Tuning a minibinder against a phage DNA-binding domain protein

The target is a nuclease-associated modular DNA-binding 1 domain-containing protein from unclassified Caudoviricetes, possibly just one domain of it.

Target sequence: MTRRPVPIVATSIQTGEVFNYPSRAAAAESGGFCAATITLCIRGIVPSHAGFKFHATAKLDPPRRPKLAAKVKELRATGLSYAKTAKALGISESTAYYHARNRA

Starting minibinder: SRSRLVRAIVAEFEPKFREYFRRRVKAQAIARMLVRRARGVARENGFSPAEARELEEAAQGAFTIAWMKFLPEARREERARLGS

Modelled complex:
Amino acid sequence: MTRRPVPIVATSIQTGEVFNYPSRAAAAESGGFCAATITLCIRGIVPSHAGFKFHATAKLDPPRRPKLAAKVKELRATGLSYAKTAKALGISESTAYYHARNRA
Amino acid sequence: SRSRLVRAIVAEFEPKFREYFRRRVKAQAIARMLVRRARGVARENGFSPAEARELEEAAQGAFTIAWMKFLPEARREERARLGS
């Protein structure tokens, strides 16, 4: 089942130029962005990606069937604390720590 | 400076944009190549890991702007060629 596309707005931090995309997949394809990292930006988990800030024009669907180990490692790599990582993923700090220690 | 390095990195890629478009190279693949070049430039200039990340992000951002401005022109040229 294909998820409903949510339009997004990418704004250049340096120039303020704005690009509109009908979906995160379209932004990845046209602008060279990582769709997963765009999602983190929209949810307020990371401040920017590839020199851009991102906003959704409608509410995103909740995460479904996340690969937590990969997501924990991804968030930790961006510099988030375990506390912020756990909050962003809706899990306990203990769970975030467990996934950071184990291979995905 | 970072601004000068960013402009230089993007300038290496801009002449190849039409070729990338004709060959249907995905923007993500171009961005990966450009980020790899930015990492090399950071190493050549002795940048800290934080400085390297900043250069990579700035270069990738500048690439995306240039690519997104290029695409409408490339699409128009393609339509004219195919519609003749």

All structures here are computed, and the effects on binding are estimates that no experiment has tested.

Relative to the starting design, E57D is predicted to bind better. The glutamate, in the binder's third helix, only grazes target S48, A50 and G51, while the shorter aspartate settles against A50. Binder A31 also gains contact with target G32. The charge is unchanged, so a closer fit is the likelier explanation. This variant becomes the current lead.

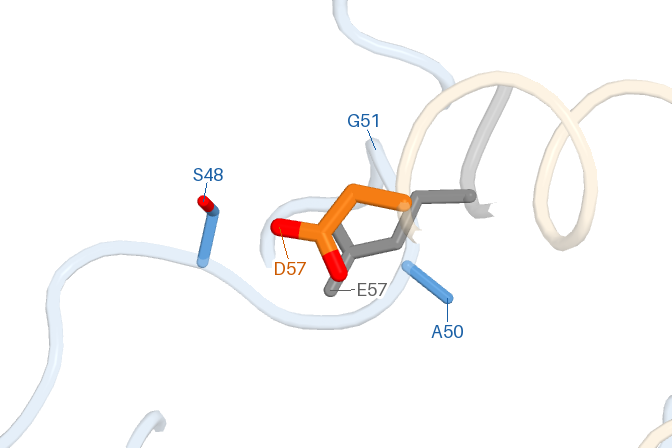
E57D near target S48, A50 and G51, with the old side chain in gray, the new one in orange and target residues in blue. Only one of the repeated predictions is pictured each time, with dashes for its possible hydrogen bonds; the text goes by what most predictions agree on, which may be fewer bonds.

Next comes D57S, which is modeled as a looser binder than the current lead. Serine only skims target A50 and G51, and seems too small to supply the packing that aspartate provides. D57 stays.

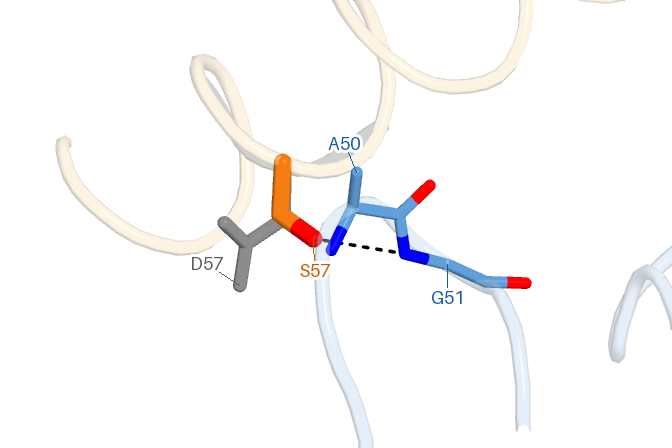
D57S beside target A50 and G51.

The expected effect of Q28K, in the binder's second helix, is weaker binding. Glutamine rests against target A28 and G32, but lysine keeps only G32. Binder I65 picks up target E17, while binder A27 and A31 lose their contacts with target S30 and G32. A long, charged side chain may unsettle this close approach between the proteins.

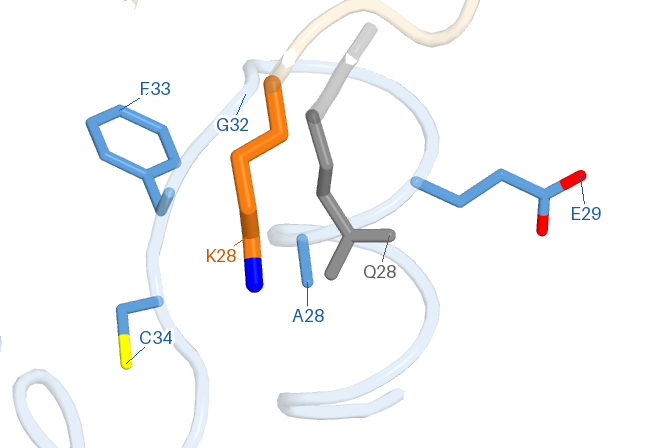
Q28K with target A28, E29, G32, F33 and C34.

For A27P, the prediction is much poorer binding. Alanine, at the start of the second helix, touches target S30 and forms a backbone-to-backbone hydrogen bond with target E29. Proline lies against E29, S30 and G32, but that bond disappears, plausibly because proline has no backbone NH to donate. The binder's A31 and D57 lose their packing too.

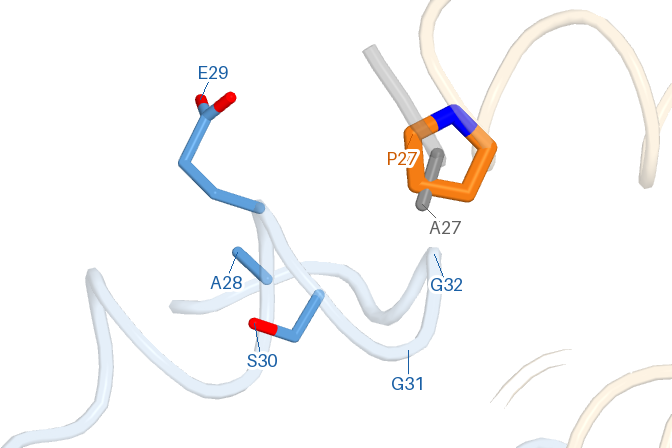
A27P alongside target A28 through G32.

Compared with the current lead, Q28N is expected to bind far better. Asparagine keeps glutamine's contacts with target A28 and G32, and its backbone now hydrogen-bonds to that of A28. The shorter amide may let the main chains draw together. Binder K26 also reaches target E29, although binder G61 loses a backbone bond to target A50 and binder M68 leaves target S30. The current lead now carries D57 and N28.

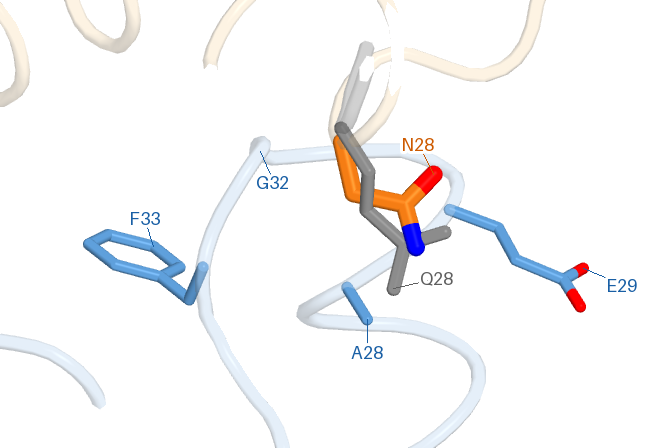
Q28N with target A28, E29, G32 and F33.

In predicted binding, K26P is about level with the current lead. Both residues lean on target E29 from the loop just before the second helix, which suggests that lysine's positive charge adds little here. K26 is kept.

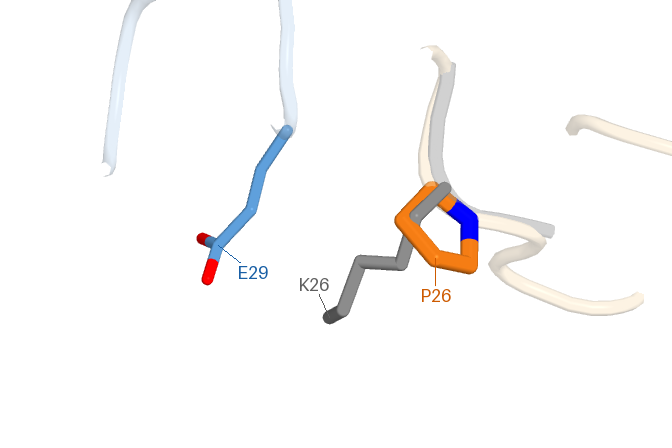
K26P next to target E29.

With N28E, binding is expected to get much weaker. Glutamate still touches target A28 but loses the backbone bond to it and the contact with target G32. Binder K26 also parts from target E29, an acidic residue that may repel the new negative charge. Of the four side chains tried at position 28, the short, neutral one fares best.

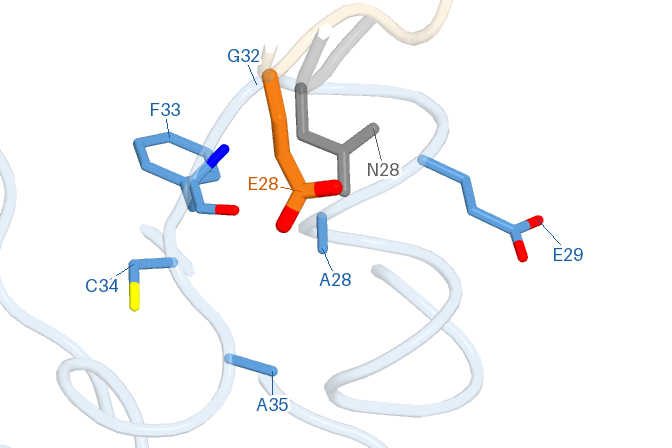
N28E with target A28, E29 and G32 through A35.

The computed result for F63Y is far poorer binding. This third-helix phenylalanine only brushes target G31 and G32, yet with one added hydroxyl the binder can no longer be placed reliably on the target. Such light contacts do not explain so large a change.

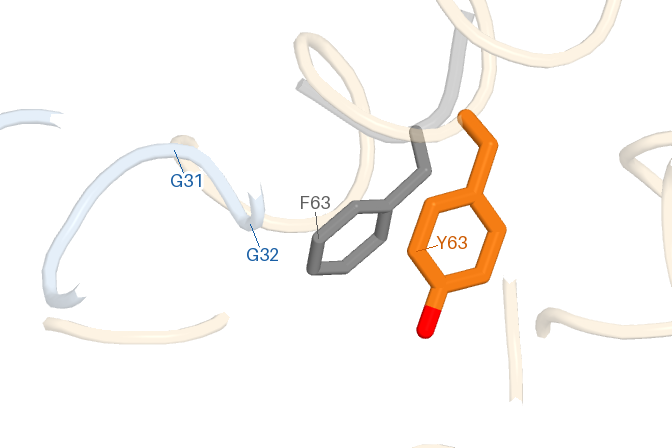
F63Y near target G31 and G32.

Relative to the current lead, W67L is predicted to bind worse. Tryptophan, farther along the third helix, hydrogen-bonds to the backbone of target S30. Leucine has no side-chain donor and hardly reaches S30, and binder I65 loses contact with target F52. Tryptophan's ring NH and its reach both seem useful.

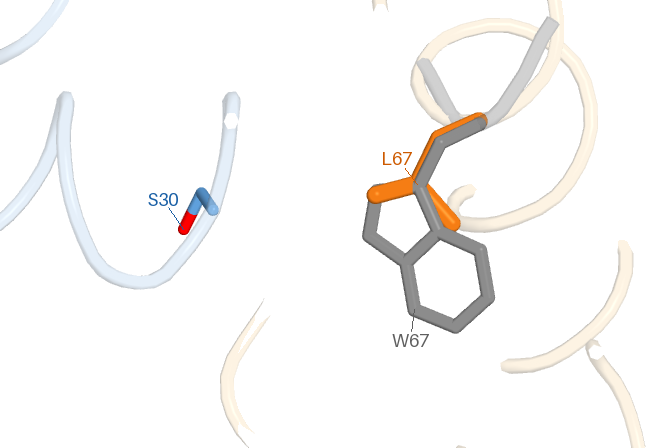
W67L beside target S30.

A27H is modeled as a much looser binder than the current lead. Alanine sits against target S30 and G31 while its backbone bonds to target E29, and histidine leaves no dependable model of the complex. Taken with the proline result, this suggests a tight spot with little room for a ring.

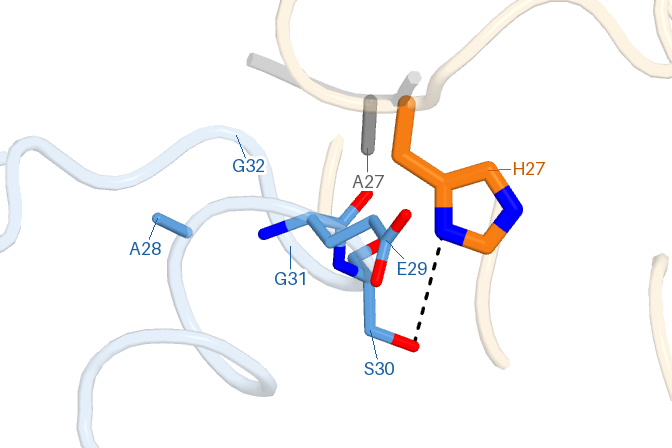
A27H alongside target A28 through G32.

The predicted effect of I65E is much weaker binding. Isoleucine, in the third helix, nestles against target F19 and F52, two aromatic residues on strands. With glutamate, the binder's position becomes uncertain. Burying a charge against those rings would be costly, especially with the target's acidic E17 nearby.

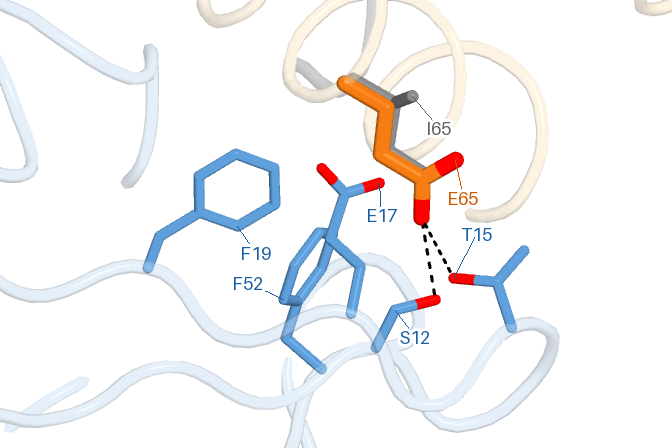
I65E with target S12, T15, E17, F19 and F52.

For I65N, the modeled result is also far poorer binding. Asparagine makes only faint contact with target F19 and F52, where isoleucine fits snugly. Since a neutral polar residue suffers as well as a charged one, the shared problem is probably the loss of hydrophobic packing.

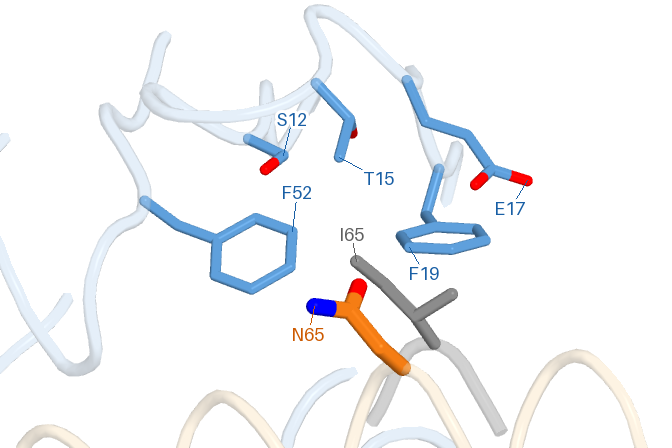
I65N with target S12, T15, E17, F19 and F52.

Against the current lead, F63R is expected to bind far worse. Arginine turns phenylalanine's glancing contact into a hydrogen bond with the backbone of target G31. However, binder K26 loses target E29, binder A27 loses target G31, and binder N28 loses its backbone bond to target A28. Given the tyrosine result, a nonpolar F63 may help hold the binder's helices in register.

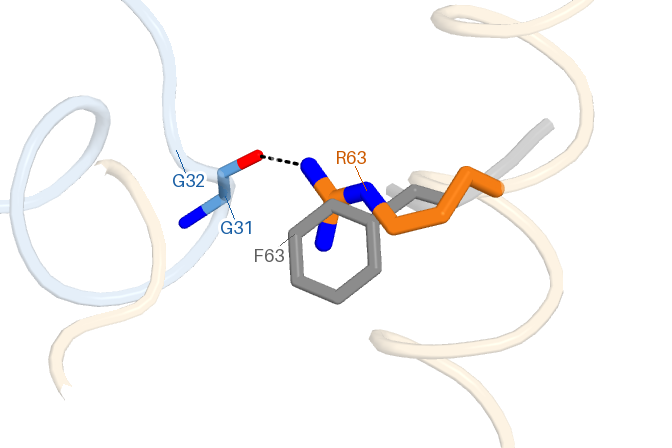
F63R near target G31 and G32.

M68R is predicted to hold the target more loosely than the current lead does. Methionine, in the third helix, covers target F19 and Y21, whereas arginine keeps only F19. Binder T64 and I65 both come off target F52, and binder W67 loses its bond to target S30. A flexible, nonpolar side chain appears to suit this aromatic patch better than a charged one.

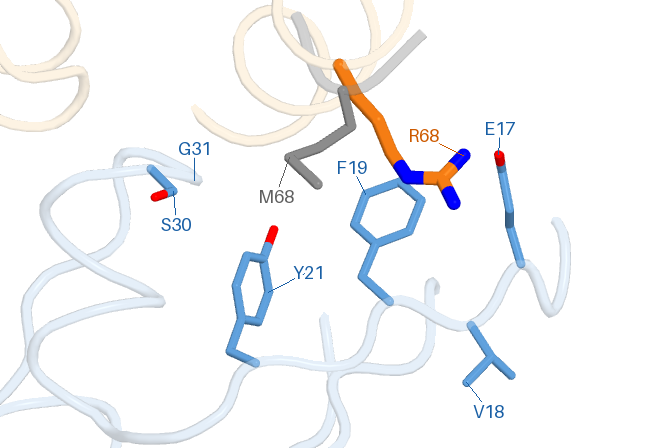
M68R with target E17, V18, F19, Y21, S30 and G31.

With A31D, binding is predicted to weaken sharply. The binder's alanine, in the second helix, lies against target G32, and the aspartate variant yields no trustworthy arrangement of the two proteins. Glycine has no side chain, so this contact is with the main chain itself, probably leaving little space or water for a carboxylate.

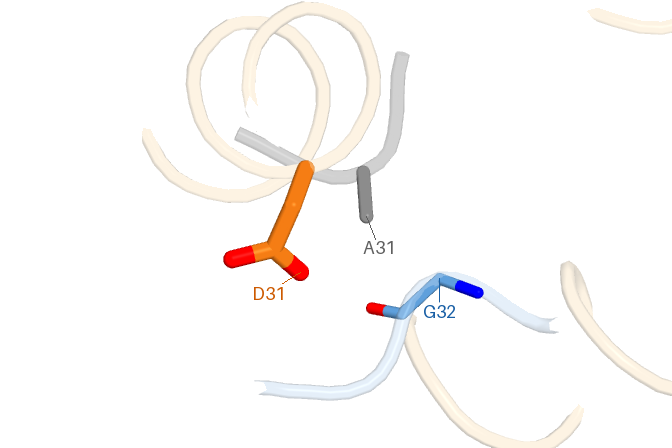
A31D near target G32, with the variant laid onto the earlier design's pose.

For T64V, the predicted outcome is improved binding. Threonine, in the third helix, touches target G31, F33 and F52 and hydrogen-bonds to the G31 backbone. Valine gives up that bond but keeps the packing and extends it to target G32, which binder N28 no longer touches. The two residues are nearly the same shape, so a methyl seems to suit this spot beside two phenylalanines better than a hydroxyl. V64 joins D57 and N28 in the current lead.

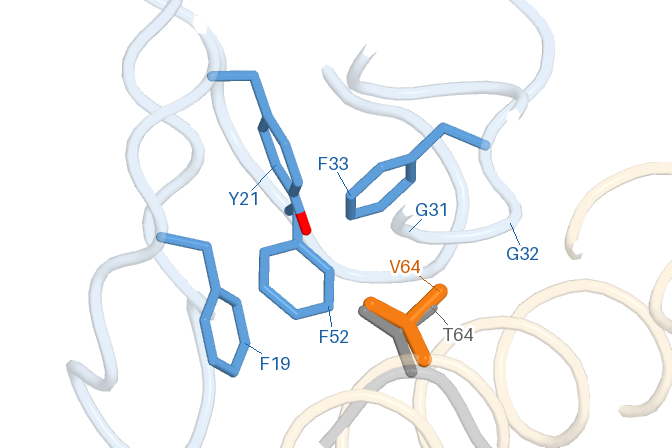
T64V with target F19, Y21, G31, G32, F33 and F52.

Relative to this new lead, D57E is expected to bind about the same. The restored glutamate now rests on target A50, as aspartate does, and adds a hydrogen bond to its backbone. Aspartate's earlier advantage may therefore depend on the rest of the interface, with either acid serving once it sits against A50. D57 is retained.

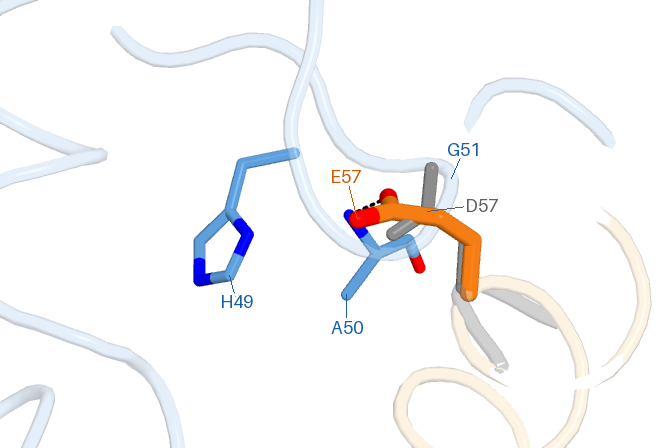
D57E beside target H49, A50 and G51.

V64L is modeled as a far looser binder than the current lead. Valine fits among target G31, G32, F33 and F52, but with leucine no convincing complex emerges. Both are hydrophobic, so the likely trouble is leucine's extra length and different branching in a site that accommodates threonine and valine.

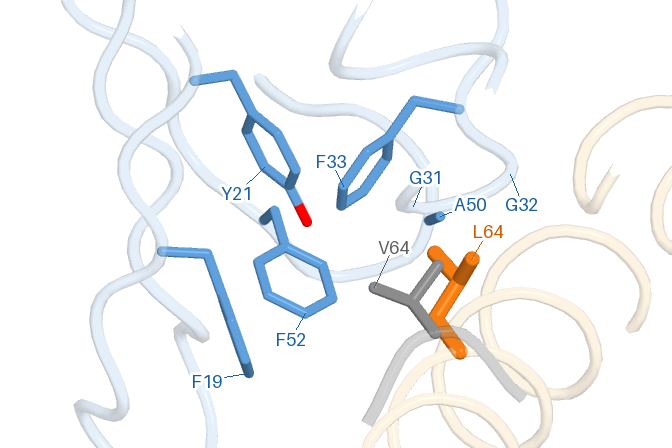
V64L with target F19, Y21, G31, G32, F33, A50 and F52.

The best design overall carries Q28N, E57D and T64V. It is predicted to bind far better than the starting design, and its interface is modeled with confidence.

Final sequence: SRSRLVRAIVAEFEPKFREYFRRRVKANAIARMLVRRARGVARENGFSPAEARELEDAAQGAFVIAWMKFLPEARREERARLGS

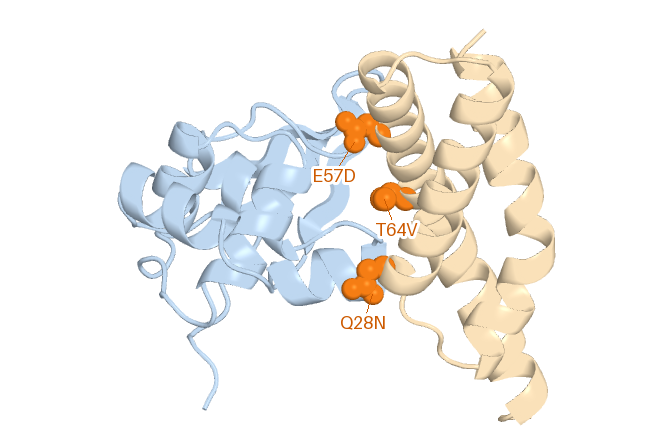
The final complex, with the target in pale blue, the binder in pale orange and the side chains that differ from the start as orange spheres.

For this target, the predictions favor a close fit to the backbone from target A28 to G32. On the binder, that means small alanines at 27 and 31, a short, neutral asparagine at 28, and a tryptophan at 67 to hydrogen-bond to target S30. Binder Q60 bonds to the backbone of target G32, though no variant tests its importance. The target's aromatic patch of F19, Y21, F33 and F52 favors nonpolar partners of the right size: valine at 64, isoleucine at 65 and methionine at 68. Phenylalanine is preferred at 63 despite its light contact, either acid can serve at 57 against target A50, and 26 tolerates proline.

The models argue against rings at 27, charges at 28, 31 or 68, polar residues at 63 or 65, leucine at 64 or 67, and serine at 57. They also give no automatic reward for an extra hydrogen bond, which seems to help only when the surrounding fit is preserved.